Client: My target is a DUF465 domain-containing protein from Roseovarius: MSQLPKEFYDEFPDHADQIKKLEAENPDFRAKALRYHELQRAAHRAEMDEEPQSQEADVEMMKERDTMRDELMRHIMI

The starting antibody Fv is: VH: EVQLVQSGAEVKKPGASVKVSCKASGFTFTSYYMHWVRQRPGQGLEWIGWIDPGNGKTMFDPKFQGKARITVDASISTAYLELSRLRSDDTAVYYCSRRKLRYWGQGTLVTVSS VL: AVVMTQTPLSLPVTLGQPASISCKSSQSLGHSTIPIGFNWFQQRPGQSPKRLIYLASSRESGVPDRFSGSGSGTDFTLKISRVEAEDLGVYYCWQSLLPPQTFGQGTKLEIK

In silico complex, binder last:
Amino acid sequence: MSQLPKEFYDEFPDHADQIKKLEAENPDFRAKALRYHELQRAAHRAEMDEEPQSQEADVEMMKERDTMRDELMRHIMI
Amino acid sequence: EVQLVQSGAEVKKPGASVKVSCKASGFTFTSYYMHWVRQRPGQGLEWIGWIDPGNGKTMFDPKFQGKARITVDASISTAYLELSRLRSDDTAVYYCSRRKLRYWGQGTLVTVSS
Amino acid sequence: AVVMTQTPLSLPVTLGQPASISCKSSQSLGHSTIPIGFNWFQQRPGQSPKRLIYLASSRESGVPDRFSGSGSGTDFTLKISRVEAEDLGVYYCWQSLLPPQTFGQGTKLEIK
Repeated sequence: MSQLPKEFYDEFPDHADQIKKLEAENPDFRAKALRYHELQRAAHRAEMDEEPQSQEADVEMMKERDTMRDELMRHIMI
Repeated sequence: EVQLVQSGAEVKKPGASVKVSCKASGFTFTSYYMHWVRQRPGQGLEWIGWIDPGNGKTMFDPKFQGKARITVDASISTAYLELSRLRSDDTAVYYCSRRKLRYWGQGTLVTVSS
Repeated sequence: AVVMTQTPLSLPVTLGQPASISCKSSQSLGHSTIPIGFNWFQQRPGQSPKRLIYLASSRESGVPDRFSGSGSGTDFTLKISRVEAEDLGVYYCWQSLLPPQTFGQGTKLEIK
């Protein structure tokens, strides 16, 4: 699997070594981190008004993103 | 290239109605909600509501329910705000803005005076 | 409805000095560092509002880097590192995630 995007590391700047370890050792962490990054990119597209998106979809995106961030932080902060 | 061009200023008496237009160009009109925002003299921005031009669905701030109507004519890429039973405190600049409020019309001054 | 409370409502400044504006929402807009639907608007005298910051911290195209936004949850901040004359006007926070959509009351940035 390719390494996580630079933008992901930029959100957690003091934790790069732990993230590299998790990326190599934990496929579940890697999958969630990639999904979290995809949701962040989707939020930018929606706010730049590039694609139609309903109010309800914005709320669901927020919930999924917050859940994944919480899961990732549990691994990063060990 | 996205443009929102609003109709000209209006002067109305109390009790009348007014209909402000917002003509869109530079994008697929039916793909984006259109918002209306009020600004009374010397005061802040107040969201009135939005319309989905694809299906005509609307949503309003409760204080504008029954006062404001929002409609579209998709054949000419135009949204409308209609205000009824005008009062002097309806005097304001009315803006249209596309979804996410990235693009704004120039505003339409509606003056209500006796 | 979500109430957006700005402080201060009037902010006298000296050109070249920093300025800071706070916005608190009555409900959480999410705890990610990129809150969906939280924006800052600038309105210069006699002009339509313009979007300045989206997703709490992302600058709109053409916005100088002296503007920065931050925050999540219920607490948000707009900062101007060095105020210039063209920055004078009124700043509004706005949330569009939780209907009905709401503006803050505005903060007037003016010369001391």

What is the site like?

Consultant: It is mostly helical and rich in acidic residues, including Glu47, Asp49, Asp58 and Asp66, with nonpolar surface at Met48, Val59 and Met62. Every structure and outcome here is a computational prediction, not an assay result. Antibody residues carry HC or LC, for heavy or light chain, and all others are the target's. Numbering is sequential along each chain, and each step is compared with the baseline, the best design so far.

Client: What comes of LC threonine 33 to proline with LC glutamine 101 to aspartate?

Consultant: The pair is predicted to be highly beneficial and becomes the baseline. In CDR-L1, LC Thr33 hydrogen-bonds to Glu11, whereas proline rests against Glu11 and Arg69 and may stiffen the loop. LC Asp101 keeps glutamine's hydrogen bond to Gln55, which gains another from HC Trp50. Neither substitution can be credited alone.

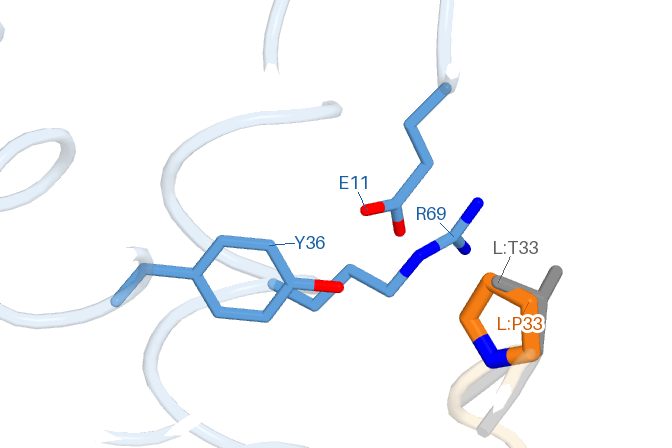
LC threonine 33 to proline near Glu11, Tyr36 and Arg69, with the old side chain gray, the new one orange and target residues blue. Dashes in these pictures mark polar contacts in a single prediction; some don't hold up in repeat predictions, and the text doesn't count them.

Client: And LC glycine 37 to leucine?

Consultant: That design is predicted to bind much more weakly. LC Gly37 only grazes Glu47, and with leucine the antibody cannot be placed reliably. There may be no room for a side chain, or the loop may need glycine's backbone freedom.

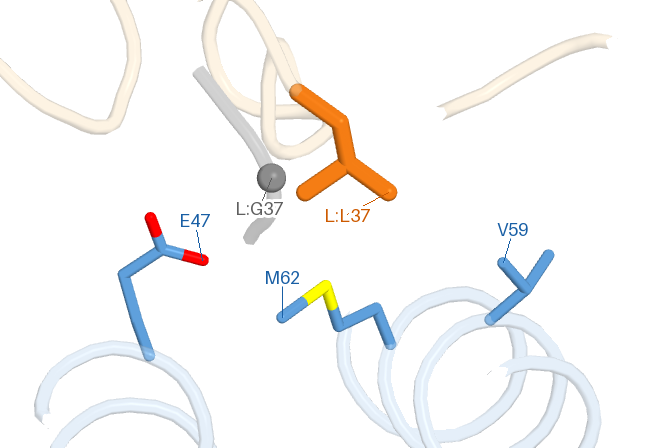
LC glycine 37 to leucine, with Glu47, Val59 and Met62.

Client: How about HC arginine 99 to glutamine with LC serine 32 to lysine?

Consultant: Together they are predicted to be strongly deleterious. Glutamine keeps HC Arg99's hydrogen bond to the Gln53 backbone but loses its salt bridge to Asp49 and its contacts with Ala46 and Pro52. LC Lys32 gives up serine's hydrogen bonds to Asp66, and neighboring LC His31 loses bonds to Asp66 and Asp70. Either loop could be responsible.

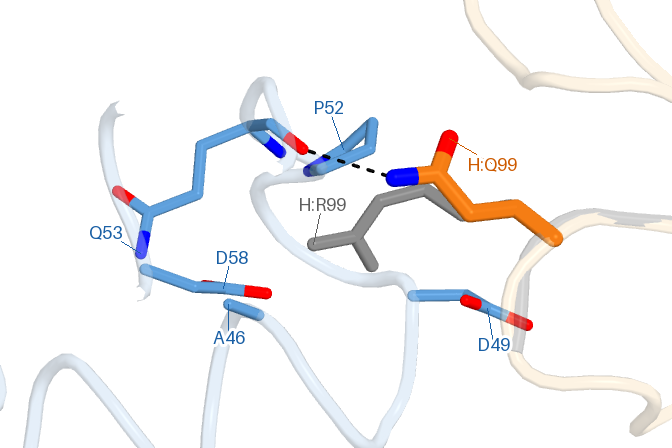
HC arginine 99 to glutamine, with Ala46, Asp49, Pro52 and Gln53.

Client: What about LC isoleucine 34 to asparagine plus LC isoleucine 36 to tyrosine?

Consultant: This variant is predicted to bind more weakly. LC Asn34 replaces packing against Gln40 and Arg65 with a hydrogen bond to Gln40. LC Tyr36 leaves Ala43 and Met61 for Ala46, Glu47 and Met62, and hydrogen-bonds to Asp58. The new polar bonds may not repay the loss of the isoleucines' fit.

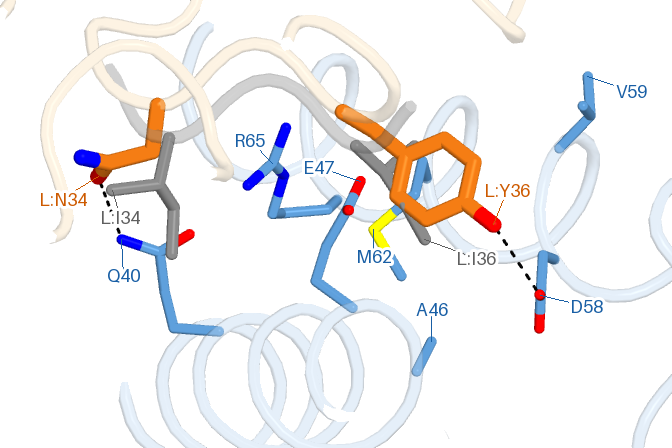
LC isoleucine 34 to asparagine and LC isoleucine 36 to tyrosine, with Gln40, Glu47, Asp58 and Arg65.

Client: And LC leucine 55 to phenylalanine with LC leucine 97 to valine?

Consultant: A strongly deleterious effect is predicted. In the baseline, LC Leu55 lies against Ala43, His44 and Glu47, and LC Leu97 against Asp58, Val59 and Met62. The variant yields no trustworthy complex, so crowding at the first position and lost reach at the second are only possibilities.

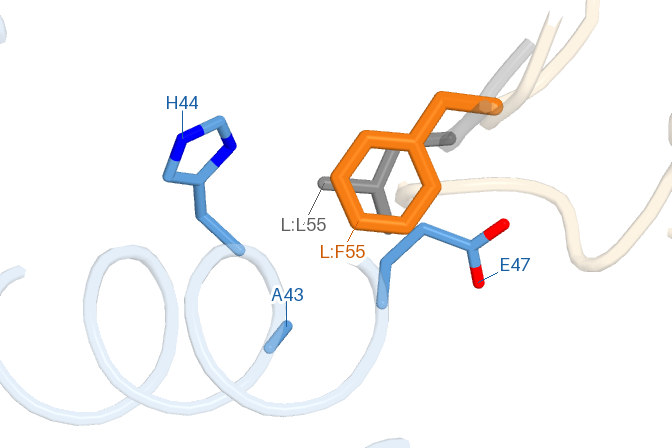
LC leucine 55 to phenylalanine, with Ala43, His44 and Glu47.

Client: What does LC proline 33 to glycine do?

Consultant: The antibody is predicted to bind far more weakly. Glycine's backbone hydrogen-bonds to Glu11 and Tyr36, but the ring's packing against Glu11 and Arg69 disappears. This isolates the value of LC Pro33, which plausibly comes from both packing and rigidity.

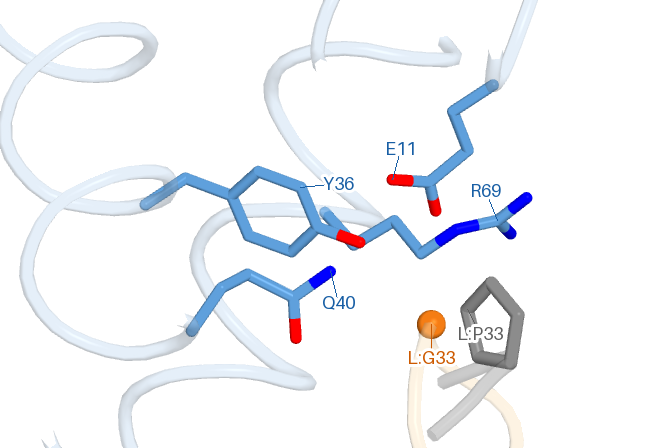
LC proline 33 to glycine, with Glu11, Tyr36, Gln40 and Arg69.

Client: How does HC tyrosine 32 to phenylalanine fare with LC isoleucine 36 to phenylalanine?

Consultant: The combination is predicted to be deleterious. Lacking the hydroxyl, HC Phe32 still touches Asp49 but cannot hydrogen-bond to its backbone, and the Pro52 contact also goes. LC Phe36 adds Met62 and Arg65 to isoleucine's partners. That broader contact either fails to compensate or is itself a poor fit.

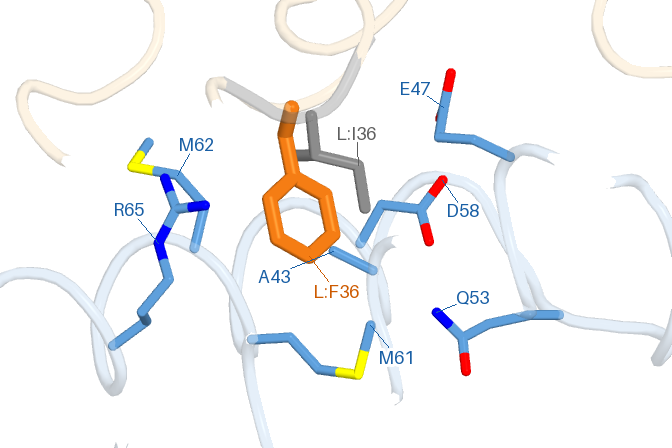
LC isoleucine 36 to phenylalanine, with Ala43, Asp58, Met61, Met62 and Arg65.

Client: What about LC isoleucine 34 to phenylalanine with LC leucine 98 to tyrosine?

Consultant: This design is predicted to bind more tightly, and both substitutions carry forward. LC Phe34 keeps the Gln40 contact and the backbone hydrogen bond to Arg65, though it no longer packs against that arginine. LC Leu98 has no consistent partner, whereas tyrosine reaches Val59. Covering that nonpolar side chain may help, but the two contributions cannot be separated.

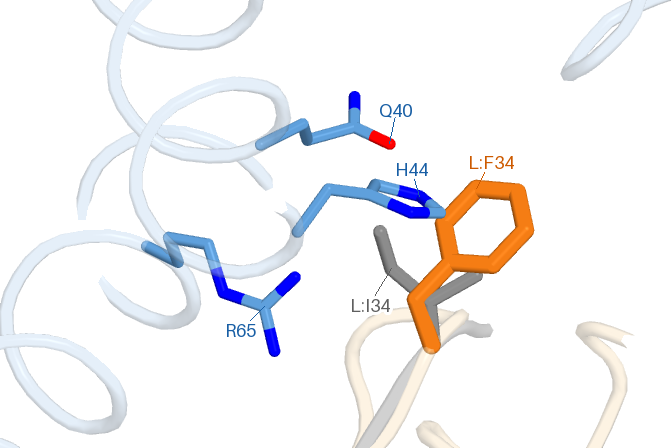
LC isoleucine 34 to phenylalanine, with Gln40, His44 and Arg65.

Client: And LC tyrosine 54 to leucine?

Consultant: It is predicted to be severely deleterious. This framework tyrosine lies against Glu47 and Met48, and with leucine no dependable binding arrangement emerges. A broad, flat ring probably suits that surface better than a branched side chain.

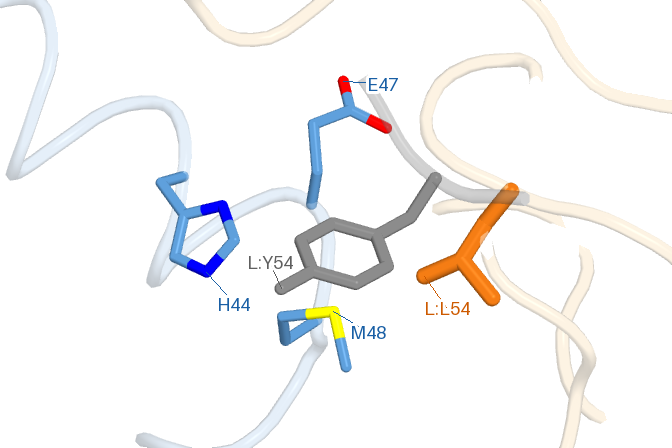
LC tyrosine 54 to leucine, with His44, Glu47 and Met48.

Client: What happens with LC leucine 55 to phenylalanine by itself?

Consultant: That variant is predicted to bind much more weakly. The ring meets Ala43, His44 and Glu47, just as leucine does, so local contacts do not explain it. Elsewhere, HC Tyr32 loses Pro52, and LC His31 and LC Ser32 lose contacts with Asp66, suggesting that the extra bulk shifts the antibody.

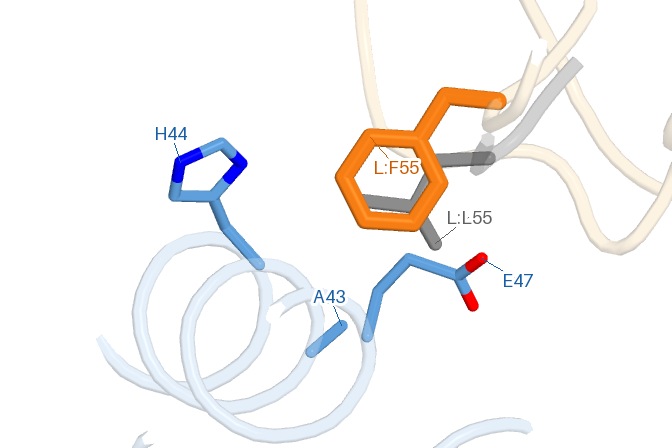
LC leucine 55 to phenylalanine beside Ala43, His44 and Glu47.

Client: How about HC lysine 100 to arginine?

Consultant: The substitution is predicted to be beneficial and joins the baseline. Arginine keeps lysine's salt bridges to Glu47 and Asp58, adds packing against Ala46 and Asp49, and hydrogen-bonds to the Ala46 backbone. Its broad guanidinium group probably serves more partners at once. Meanwhile, HC Arg99 switches its salt bridge from Asp49 to Asp58, and HC Tyr33 and HC Trp50 gain contacts with Gln55.

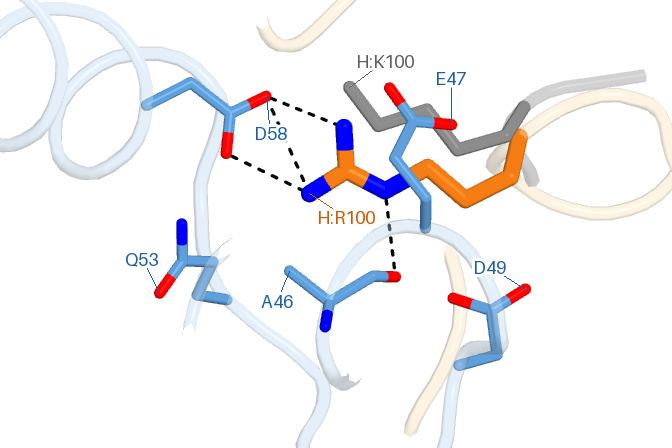
HC lysine 100 to arginine, with Ala46, Glu47, Asp49 and Asp58.

Client: And LC serine 96 to arginine with LC tyrosine 98 to glutamine?

Consultant: This step is predicted to be strongly deleterious. LC Arg96 retains the backbone hydrogen bond to Gln55 and adds salt bridges to Glu47 and Asp58. However, LC Gln98 loses Val59, and HC Tyr33 and HC Trp50 lose their new Gln55 contacts. The added arginine may compete for acids that HC Arg100 already engages, though removing the tyrosine could also be responsible.

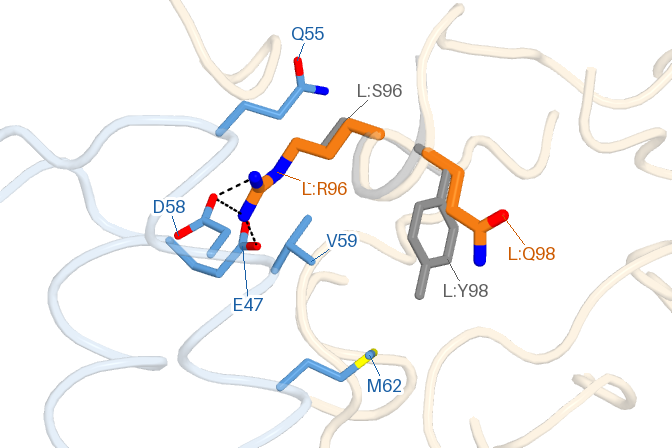
LC serine 96 to arginine and LC tyrosine 98 to glutamine, with Glu47, Gln55, Asp58 and Val59.

Client: What does HC tyrosine 32 to glutamine do?

Consultant: With glutamine, the design is predicted to bind far more weakly. HC Tyr32 hydrogen-bonds to the Asp49 backbone and leans on Asp49 and Pro52, while the variant has no reliable placement. Glutamine can form hydrogen bonds but presumably cannot replace the ring.

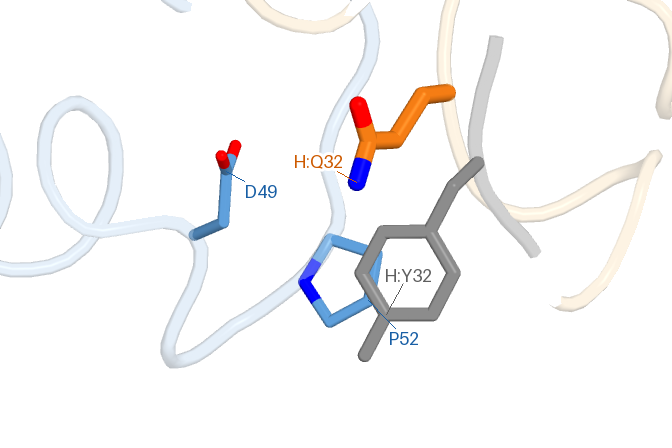
HC tyrosine 32 to glutamine, with Asp49 and Pro52.

Client: What about LC glycine 30 to proline?

Consultant: Proline here is predicted to be deleterious. Glycine only brushes Met62 and Asp66, and proline settles against Met62. But Glu47 loses its salt bridge with HC Arg100, its packing with LC Ile36 and its hydrogen bond with LC Asn39. Restricting the backbone here may displace the rest of the loop.

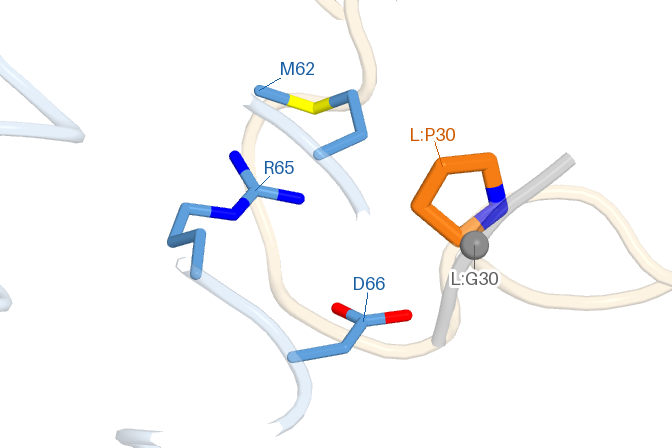
LC glycine 30 to proline, with Met62, Arg65 and Asp66.

Client: And HC arginine 100 to histidine?

Consultant: The effect is predicted to be severely deleterious. Arginine bridges Glu47 and Asp58, whereas histidine gives no credible complex. Being shorter and mostly uncharged at neutral pH, it probably cannot span those acids as lysine and arginine do.

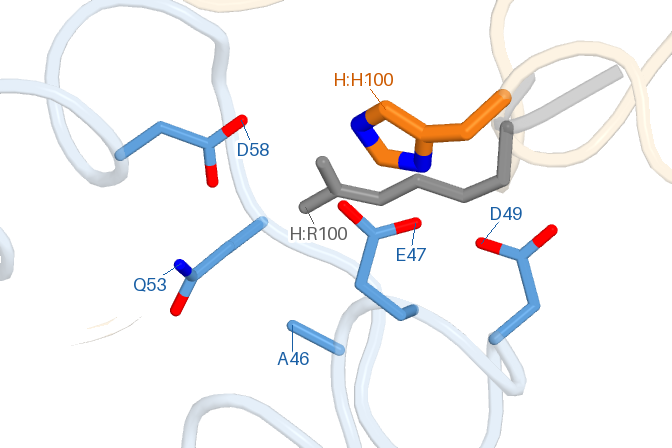
HC arginine 100 to histidine, overlaid on the baseline's pose, with Ala46, Glu47, Asp49 and Asp58.

Client: How about HC arginine 100 to lysine with LC leucine 97 to tryptophan?

Consultant: This variant is predicted to bind much more weakly. Its position on the target is too uncertain to assign contacts. An earlier baseline with HC Lys100 differs from it only at LC position 97, which implicates tryptophan. It is probably too large for leucine's place against Asp58, Val59 and Met62.

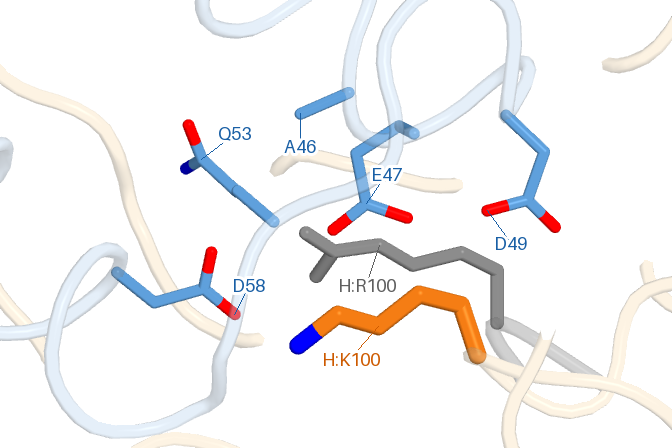
HC arginine 100 to lysine, overlaid on the baseline's pose, with Ala46, Glu47, Asp49 and Asp58.

Client: Which design is best overall?

Consultant: The one carrying LC Pro33, LC Phe34, LC Tyr98, LC Asp101 and HC Arg100. It is predicted to bind far more tightly than the starting antibody, with a confidently modelled interface.

Its sequence is: VH: EVQLVQSGAEVKKPGASVKVSCKASGFTFTSYYMHWVRQRPGQGLEWIGWIDPGNGKTMFDPKFQGKARITVDASISTAYLELSRLRSDDTAVYYCSRRRLRYWGQGTLVTVSS VL: AVVMTQTPLSLPVTLGQPASISCKSSQSLGHSPFPIGFNWFQQRPGQSPKRLIYLASSRESGVPDRFSGSGSGTDFTLKISRVEAEDLGVYYCWQSLYPPDTFGQGTKLEIK

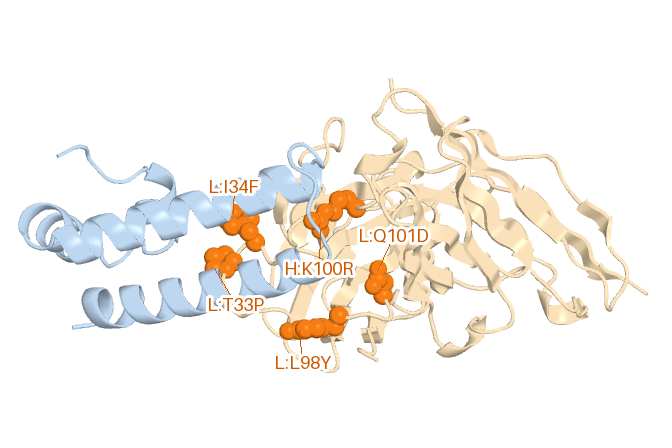
The whole final complex, with the target pale blue, the binder pale orange and side chains that differ from the start as orange spheres.

Client: So what does this target want from a binder?

Consultant: The predictions favor a long, positive side chain at HC position 100, preferably arginine, between Glu47 and Asp58, with HC Arg98 and HC Arg99 also pairing with acids. Around that center, they favor aromatic rings at HC Tyr32, against Asp49 and Pro52, and LC Tyr54, against Glu47 and Met48. Leucine suits LC positions 55 and 97, against the helices. CDR-L1 does best with proline at 33 and glycine at 30 and 37, while LC His31 and LC Ser32 hydrogen-bond to Asp66. Support for LC Phe34, LC Ile36, LC Tyr98, LC Asp101 and HC Arg99 comes only from paired substitutions.

The predictions disfavor enlarging those leucines or glycines, removing those two rings and, less certainly, adding another arginine beside acids that are already paired. A new contact is a poor guide by itself, because several variants gain one while losing others across the interface.